A binder for this site on a STAS domain-containing protein from Modestobacter faces a mixed chemical problem. A helix presents valine and leucine among arginines, while nearby strands mingle small hydrophobic side chains with acidic and basic ones. Covering greasy surface is generally favorable, but stripping water from the charges beside it costs energy unless they find new partners.

The target sequence is: MSSGPDPVAGEVVRAEDGAGPLLRFSGRIDREAVRRFRVLVTPADWPDRADLSAVTAIDAAGLQLLVHLSRKPLRRGQRLRLLAVPAALQPALVRAGLSRLLTGDAVAPAGAPADPDRPAPG

The starting binder, a nanobody, is: EVQLVESGGRLVRTGGSLRLSCAASGSTSSIKYMGWFRQAPGKEREVVALIIRSTGRIWHADFVKGRFTISRDNAKNTVYLQMNSLKPEDTAVYYCAAYLRDWGRRYWGQGTQVTVSS

The two are predicted to dock like this:
């Protein structure tokens, strides 16, 4: 489980790693998580990389967001690259028509999963 | 490494107001945004409000719309939650969170108890 120790609030956040901006999905990706993301990150700022390693569940609204991200022309001739999709979620992505995103880094282990809910010590 | 210290939680009556503060220290330059979550007994921790440090862009949950306002003081690395028109349903432990630019990592404070009595 890549979820934190407390109940998981689903989120999609714009973050950065050594390769640049990406979206980090975590927890239960539902309509509220998607709505919050759309308010906080304007479409002009949507990156073309997404890390799903911390996702515990994804519903129709979350899948629709991934479809939207995969078709957004903001990408300069590029489409969404998925990084570290949990095996349990891969069938749902296939059923949503996103199987071509399940290549390379999407299916390879990303290393130890990040734990965005890790409590502060003390 | 980031440390978060919340303050301001206490007992207040229905209809009252309360201001929570959260000061961040440590490697604060890596923080992309901060915010408040809450957790009532037996319930999932839920997002209350978030603010992007660099731009001030804000999100508030629908259940607090019009009653709570998040704000920031970047010079002090502090965020605030002004809570008005409090209801018993707002009773919860309120947690500060800071999201780092690196992989969207999130740090939590220890929480501050808010109790709203009838």
């Amino acid at each position: 489980m890549s979820s934190g120790p407390d109940p998981v609030a689903g989120e999609v956040v714009r973050a950065e790693d050594g390769a640049g901006p990406l979206l980090r999905f975590s927890g239960r990706i539902d309509r509220e998580a998607v709505r919050r993301f759309r308010v906080l990150v304007t479409p002009a700022d949507w990156p073309d990389r997404a890390d799903l390693s911390a996702v515990t569940a994804i519903d129709a609204a979350g899948l629709q967001l991934l479809v939207h991200l995969s078709r957004k022309p903001l990408r300069r001739g590029q489409r969404l690259r998925l990084l570290a999709v949990p095996a349990a979620l891969q069938p749902a992505l296939v059923r949503a028509g996103l199987s071509r995103l399940l290549t390379g880094d999407a299916v390879a282990p990303a290393g130890a999963p990040a734990d965005p809910d890790r409590p502060a010590p003390g | 490494e980031v440390q978060l210290v919340e303050s301001g939680g206490r007992l207040v009556r229905t209809g009252g107001s309360l201001r929570l503060s959260c000061a961040a220290s440590g490697s604060t330059s890596s923080i992309k945004y901060m915010g408040w979550f809450r957790q009532a007994p037996g319930k999932e921790r839920e997002v209350v409000a978030l603010i992007i440090r660099s731009t001030g862009r804000i999100w508030h949950a629908d259940f607090v719309k019009g009653r709570f306002t998040i704000s920031r003081d970047n010079a002090k690395n502090t965020v605030y939650l002004q809570m008005n028109s409090l209801k018993p349903e707002d009773t919860a432990v309120y947690y500060c969170a800071a999201y780092l630019r690196d992989w969207g990592r999130r740090y939590w404070g220890q929480g501050t108890q808010v109790t709203v009595s009838s």

Every structure and binding outcome here is a computed estimate, and none has been measured. Numbering runs sequentially along each chain, not by an antibody scheme. Each mutant is made from the best design so far, called the template, and compared with it.

The first mutant carries Y99R in CDR3, the binder's third hypervariable loop, where Tyr99 lies against the target's Glu11 and hydrogen-bonds to it. Predicted binding stays about level, and the template is kept. Arg99 forms a salt bridge with Glu11, but the pose shifts, bringing the binder's Asp62 near the like-charged target Glu32 and costing the binder's Arg106 a backbone hydrogen bond. Gains and losses may simply cancel.

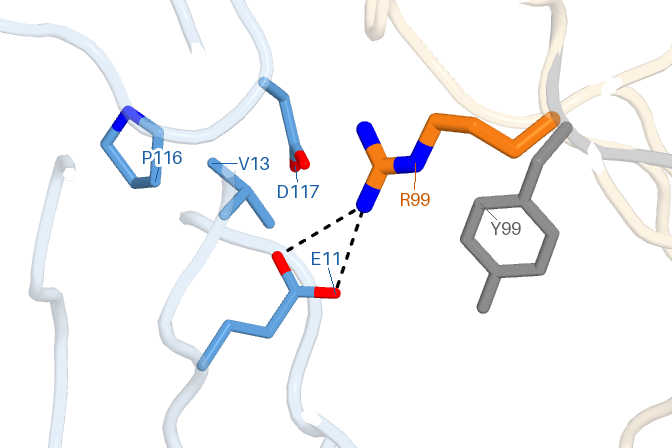
Y99R, with the old binder laid onto the new pose, shows the old side chain in gray, the new in orange, and target Glu11, Val13, Pro116 and Asp117 in blue. Here and below, any dashes link polar atoms that lie close in one sampled model; the text counts only contacts that most of the models share.

L50H changes CDR2, where Leu50 rests against Leu40 of the target helix. This substitution sharply reduces predicted binding. No reliable binding pose emerges, so new contacts cannot be read, but a polar ring is plausibly a poor partner for a leucine.

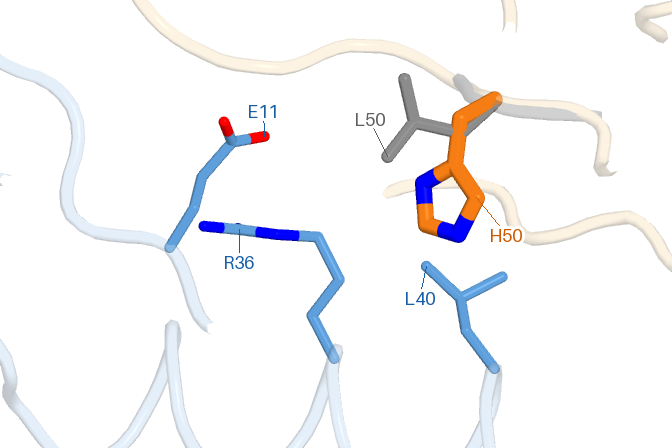
L50H is laid onto the template's pose beside target Glu11, Arg36 and Leu40.

R105E reverses the charge of a CDR3 arginine that has no steady contact with the target. Introduce it and what you get is a decline in predicted binding. The mutant's placement is uncertain, and no lost contact explains the result.

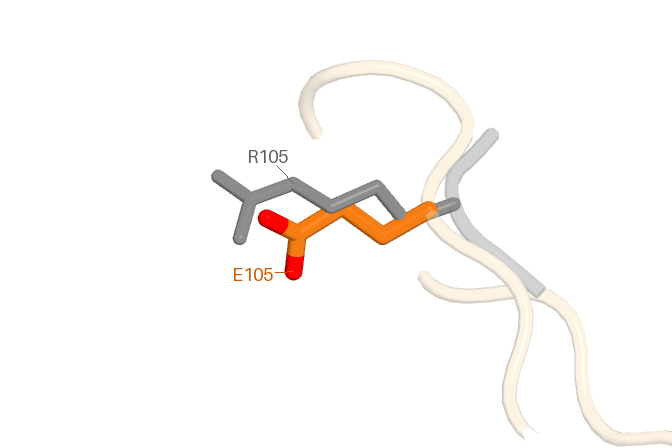
R105E is laid onto the template's pose, with no target residue close enough to draw.

R101S shortens a CDR3 residue that leans on the target's Glu16 and shares a backbone-to-backbone hydrogen bond with it. The computed verdict is an improvement, and this mutant becomes the template. Ser101 only grazes target Ala15 and Glu16, and the binder's Arg106 stops packing against target Pro116. These thinner contacts do not account for the gain.

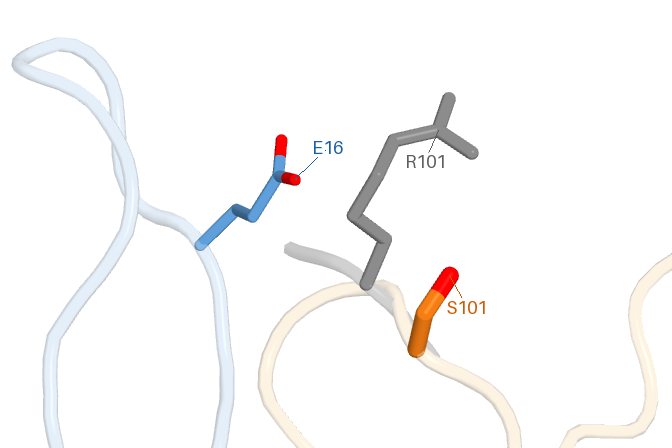
R101S is shown beside target Glu16.

L50I swaps in an isomer of the binder's Leu50, which in this template touches target Arg36 and Leu40. Applied to the template, it strongly disfavors modelled binding, and no dependable pose remains. Isoleucine is about as hydrophobic as leucine but branches nearer the backbone. Together with L50H, this suggests that the position selects for shape as well as greasiness.

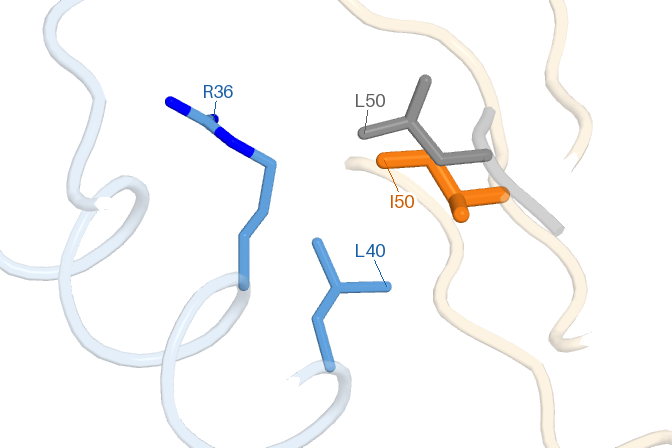
L50I is shown with target Arg36 and Leu40.

The next mutant combines W59E, S101W, W103L and R106D. The binder's Trp59 covers target Arg36 and Val39, Ser101 brushes Ala15 and Glu16, Trp103 lies on Asp17 and Arg24, and Arg106 forms salt bridges with Glu11 and Asp117. For this mutant, we'd expect binding to be far weaker than the template's. Its pose is unresolved. An aspartate facing two acids is one suspect, though no substitution can be blamed individually.

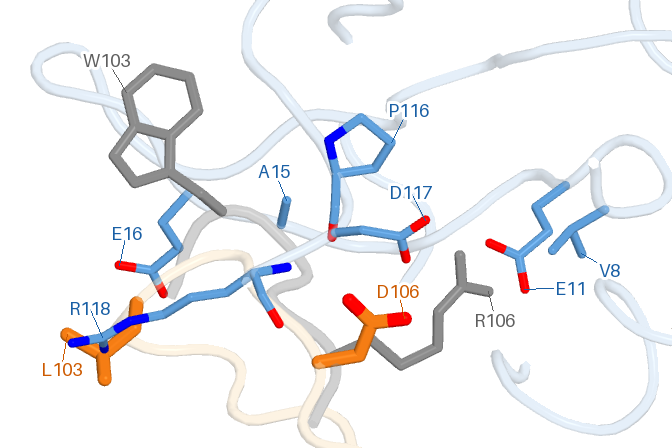
R106D and W103L are laid onto the template's pose among target residues including Glu11, Glu16 and Asp117.

R105W puts a large aromatic ring in place of the binder's Arg105, which now skims target Pro116 and Arg118. Predicted binding drops steeply, and the binder cannot be placed with confidence. Such faint contacts hardly explain the loss, although the bulky ring might disturb the conformation of CDR3.

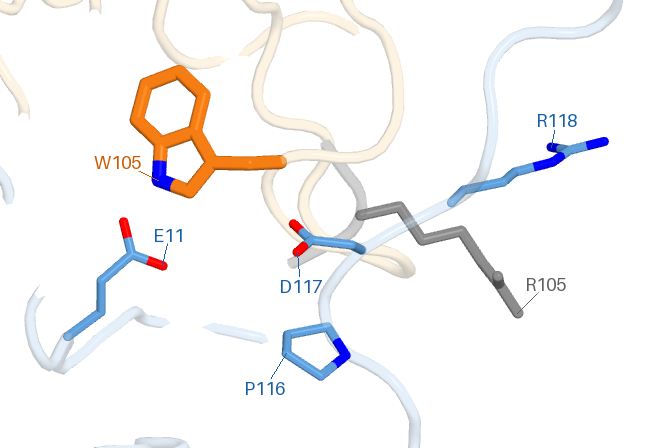
R105W is laid onto the template's pose near target Glu11, Pro116, Asp117 and Arg118.

Y33V, W59E, R105W and Y107D come together. Tyr33 of CDR1 touches target Leu40, Trp59 of CDR2 meets Arg36 and Val39, and in CDR3 Arg105 skims Pro116 and Arg118 while Tyr107 has no steady partner. The set greatly reduces predicted binding and yields no trustworthy pose. R105W is already damaging alone, and removing two aromatic rings from the helix contact may add to the harm.

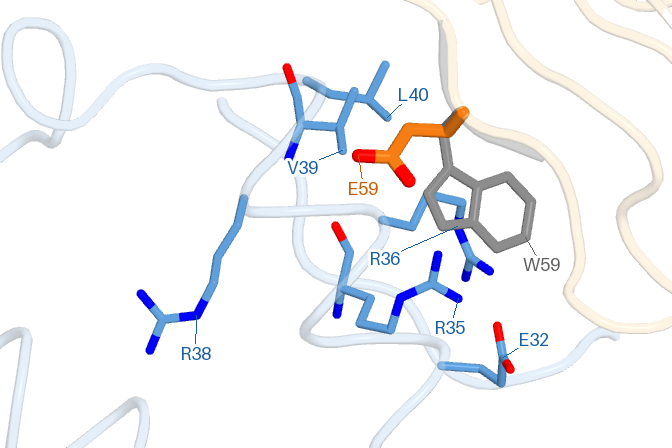
W59E is laid onto the template's pose beside target residues including Arg36, Val39 and Leu40.

R106E reverses the charge of the binder arginine that pairs with target Glu11 and Asp117. Make this change and you get a large decline in computed binding. No clear pose is found, but the likely reason is simple: glutamate replaces attraction to those carboxylates with repulsion.

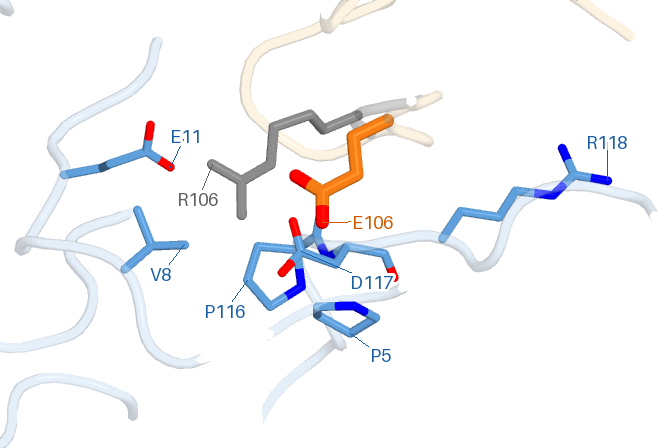
R106E is laid onto the template's pose near target residues including Val8, Glu11 and Asp117.

R105Q offers a neutral, polar side chain where the binder's Arg105 lightly touches target Pro116 and Arg118. The prediction reads as a regression from the template, with the pose in doubt. Acidic, aromatic and neutral replacements have now each fared worse alone, which may reflect an indirect role for this arginine in the loop as it stands.

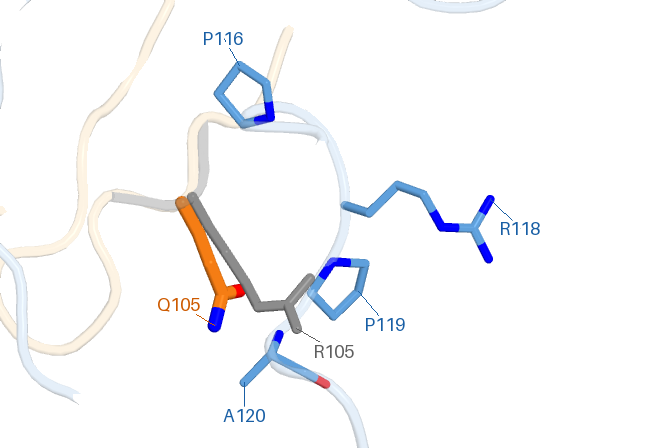
R105Q is shown with target Pro116, Arg118, Pro119 and Ala120.

Another mutant joins I52L, Y99V, S101R and W103S. The binder's Ile52 contacts target Leu40, Tyr99 hydrogen-bonds to Glu11, Ser101 brushes Ala15 and Glu16, and Trp103 rests on Asp17 and Arg24. Applied to the template, the combination heavily disfavors predicted binding, leaving no credible pose. Valine cannot supply the tyrosine's hydrogen bond, and leucine alters the shape facing Leu40, but their effects cannot be separated from the rest.

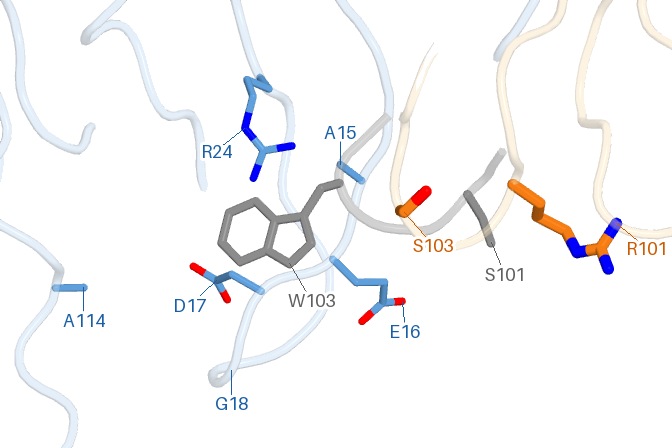
W103S and S101R are shown with target residues including Ala15, Glu16, Asp17 and Arg24.

I58A trims a CDR2 residue that only just reaches target Val39. We'd expect this mutant to bind more strongly than the template, which it replaces. Ala58 is equally marginal at Val39, but contacts appear elsewhere: the binder's Gly104 makes a backbone hydrogen bond to target Arg24, and its Arg106 settles against Val8 and Pro116. The smaller side chain may let the nanobody seat itself a little differently.

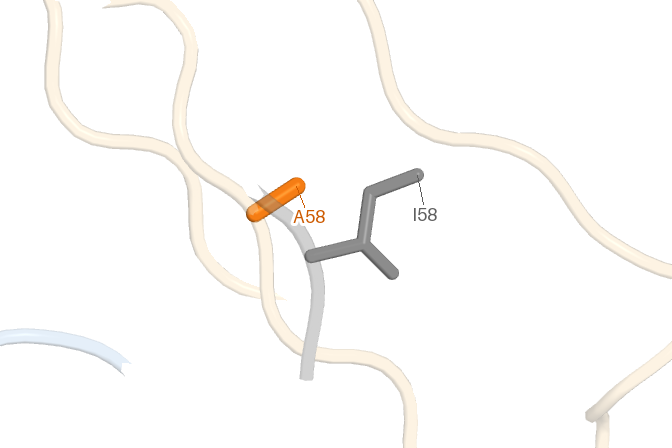
I58A is shown with no target residue close enough to draw.

R57K, S101R, R105F and R106N are tried as a group. The binder's Arg57 lies against target Val39 and hydrogen-bonds to its backbone, Ser101 now pairs backbones with Glu16, and Arg105 grazes Arg24, Pro116 and Arg118. Its Arg106 bridges Glu11 and Asp117, touches Val8 and Pro116, and pairs backbones with the latter. Modelled binding falls a long way, with no settled pose. Losing the charge at position 106 is a plausible contributor, though it is not isolated here.

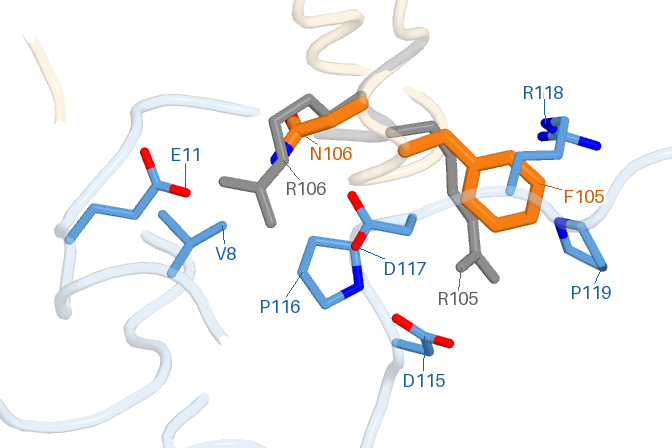
R105F and R106N are laid onto the template's pose near target residues including Glu11, Pro116 and Asp117.

G104Y adds a ring to the CDR3 glycine whose backbone bonds to target Arg24. In this binder, it severely reduces predicted binding, and the docking becomes uncertain. Glycine fits tight spaces and allows unusual backbone angles, and the loop may depend on either property.

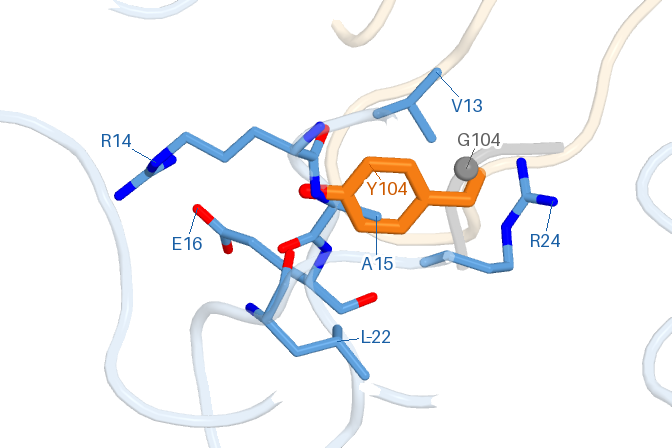
G104Y is laid onto the template's pose beside target residues including Val13, Ala15 and Arg24.

I52Y enlarges a CDR2 side chain that sits against target Leu40. Introduce it and the result is a steep decline in predicted binding. There is no reliable pose to inspect, but tyrosine is probably too bulky for a spot where the binder's Tyr33 and Leu50 also approach the same leucine.

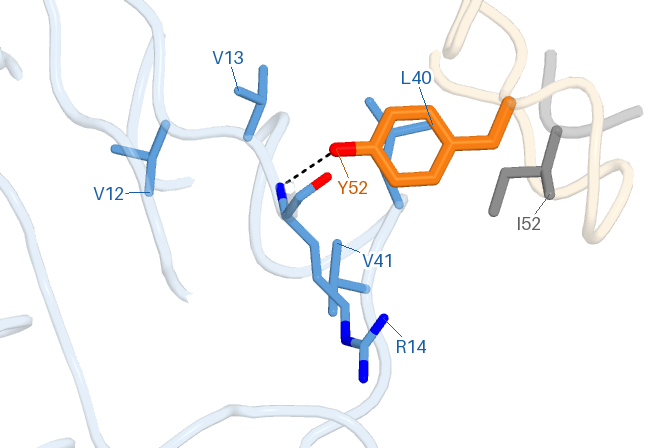
I52Y is shown with target Val12, Val13, Arg14, Leu40 and Val41.

W59F, S101R, W103S and R105E make up the next mutant. The binder's Trp59 covers target Arg36 and Val39, Ser101 and Trp103 both pair backbones with Glu16, and Arg105 grazes Arg24, Pro116 and Arg118. Trp103 also touches target Asp17 and bonds through its backbone to Arg24. The computed verdict is a large improvement, and all four substitutions pass into the template.

Phe59 lies along target Glu32, Arg35, Arg36 and Val39, and the neighboring binder His60 gains a backbone hydrogen bond to Arg35. In CDR3, Ser103 keeps the backbone bond to target Arg24 and Asp102 takes over the pairing with Glu16, while Arg101 scarcely reaches Arg14 and Glu105 has no steady partner. The binder's Glu44 gains contact with target Val8, although its Gln39, Gly104 and Arg106 lose hydrogen bonds.

The smaller ring may fit the helix better, but no single substitution can take the credit. R105E hurts on its own in the starting design, and S101R undoes an earlier gain, so their effects either depend on context or are outweighed here.

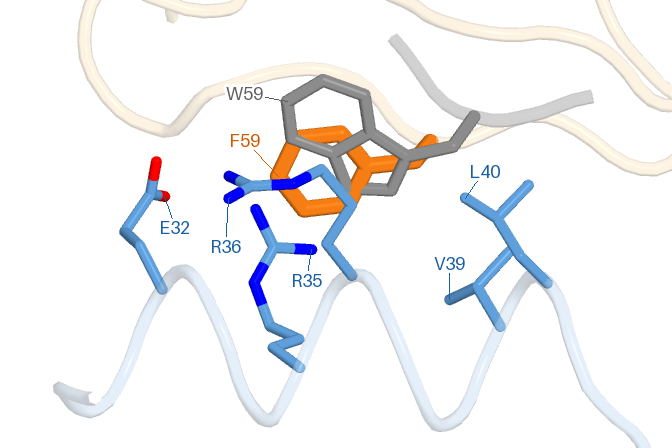
W59F is shown with target Glu32, Arg35, Arg36, Val39 and Leu40.

Y33K replaces the CDR1 ring that rests on target Leu40. Applied to the template, it strongly disfavors predicted binding, and no convincing pose results. A flexible, charged lysine is presumably a poor substitute for a flat ring against this hydrophobic side chain.

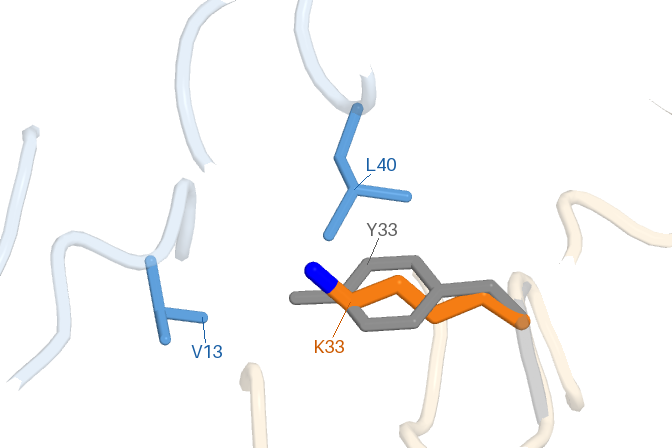
Y33K is laid onto the template's pose beside target Val13 and Leu40.

The best design overall carries I58A, W59F, W103S and R105E, with position 101 back at its original arginine. Its interface is modelled with confidence, and it is predicted to bind far better than the start.

Its sequence is: EVQLVESGGRLVRTGGSLRLSCAASGSTSSIKYMGWFRQAPGKEREVVALIIRSTGRAFHADFVKGRFTISRDNAKNTVYLQMNSLKPEDTAVYYCAAYLRDSGERYWGQGTQVTVSS

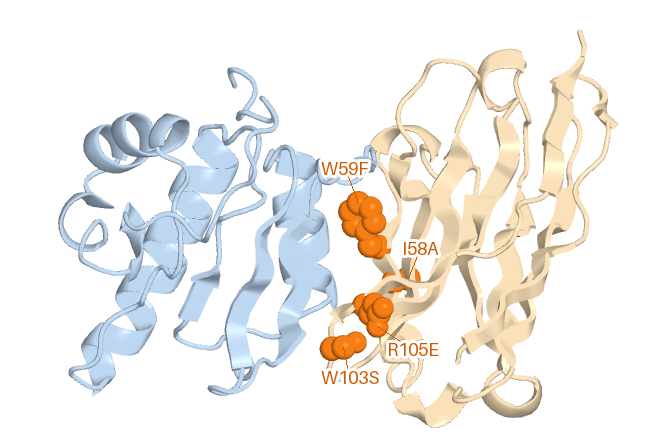
The whole final complex shows the target in pale blue and the binder in pale orange, with side chains that differ from the start as orange spheres.

The predictions favor a binder that meets the target helix with closely fitted hydrophobic side chains. Binder Tyr33, Leu50 and Ile52 gather around target Leu40, and Phe59 stretches along the helix from Glu32 to Val39, with a small alanine preferred next door at 58. The nanobody framework contributes too: Phe37, Glu44, Arg45 and Trp108 surround target Val8, and Asp62 pairs with target Arg35, although none of these positions is varied here.

On the strands, the predictions favor polar partners for target Glu11: a positive arginine at binder position 106 and a hydrogen-bond donor at 99, where tyrosine and arginine fare about equally. CDR3 holds target Glu16 and Arg24 through its backbone at 102 and 103, so serine can suffice at 103, while 104 is best left as glycine. The changes to avoid are charge, polarity, extra bulk or altered branching around target Leu40, an acid at binder position 106, and a large ring at 104. Positions 101 and 105 touch little in the final complex, yet can shift predicted binding, and are best judged together with the rest of the loop.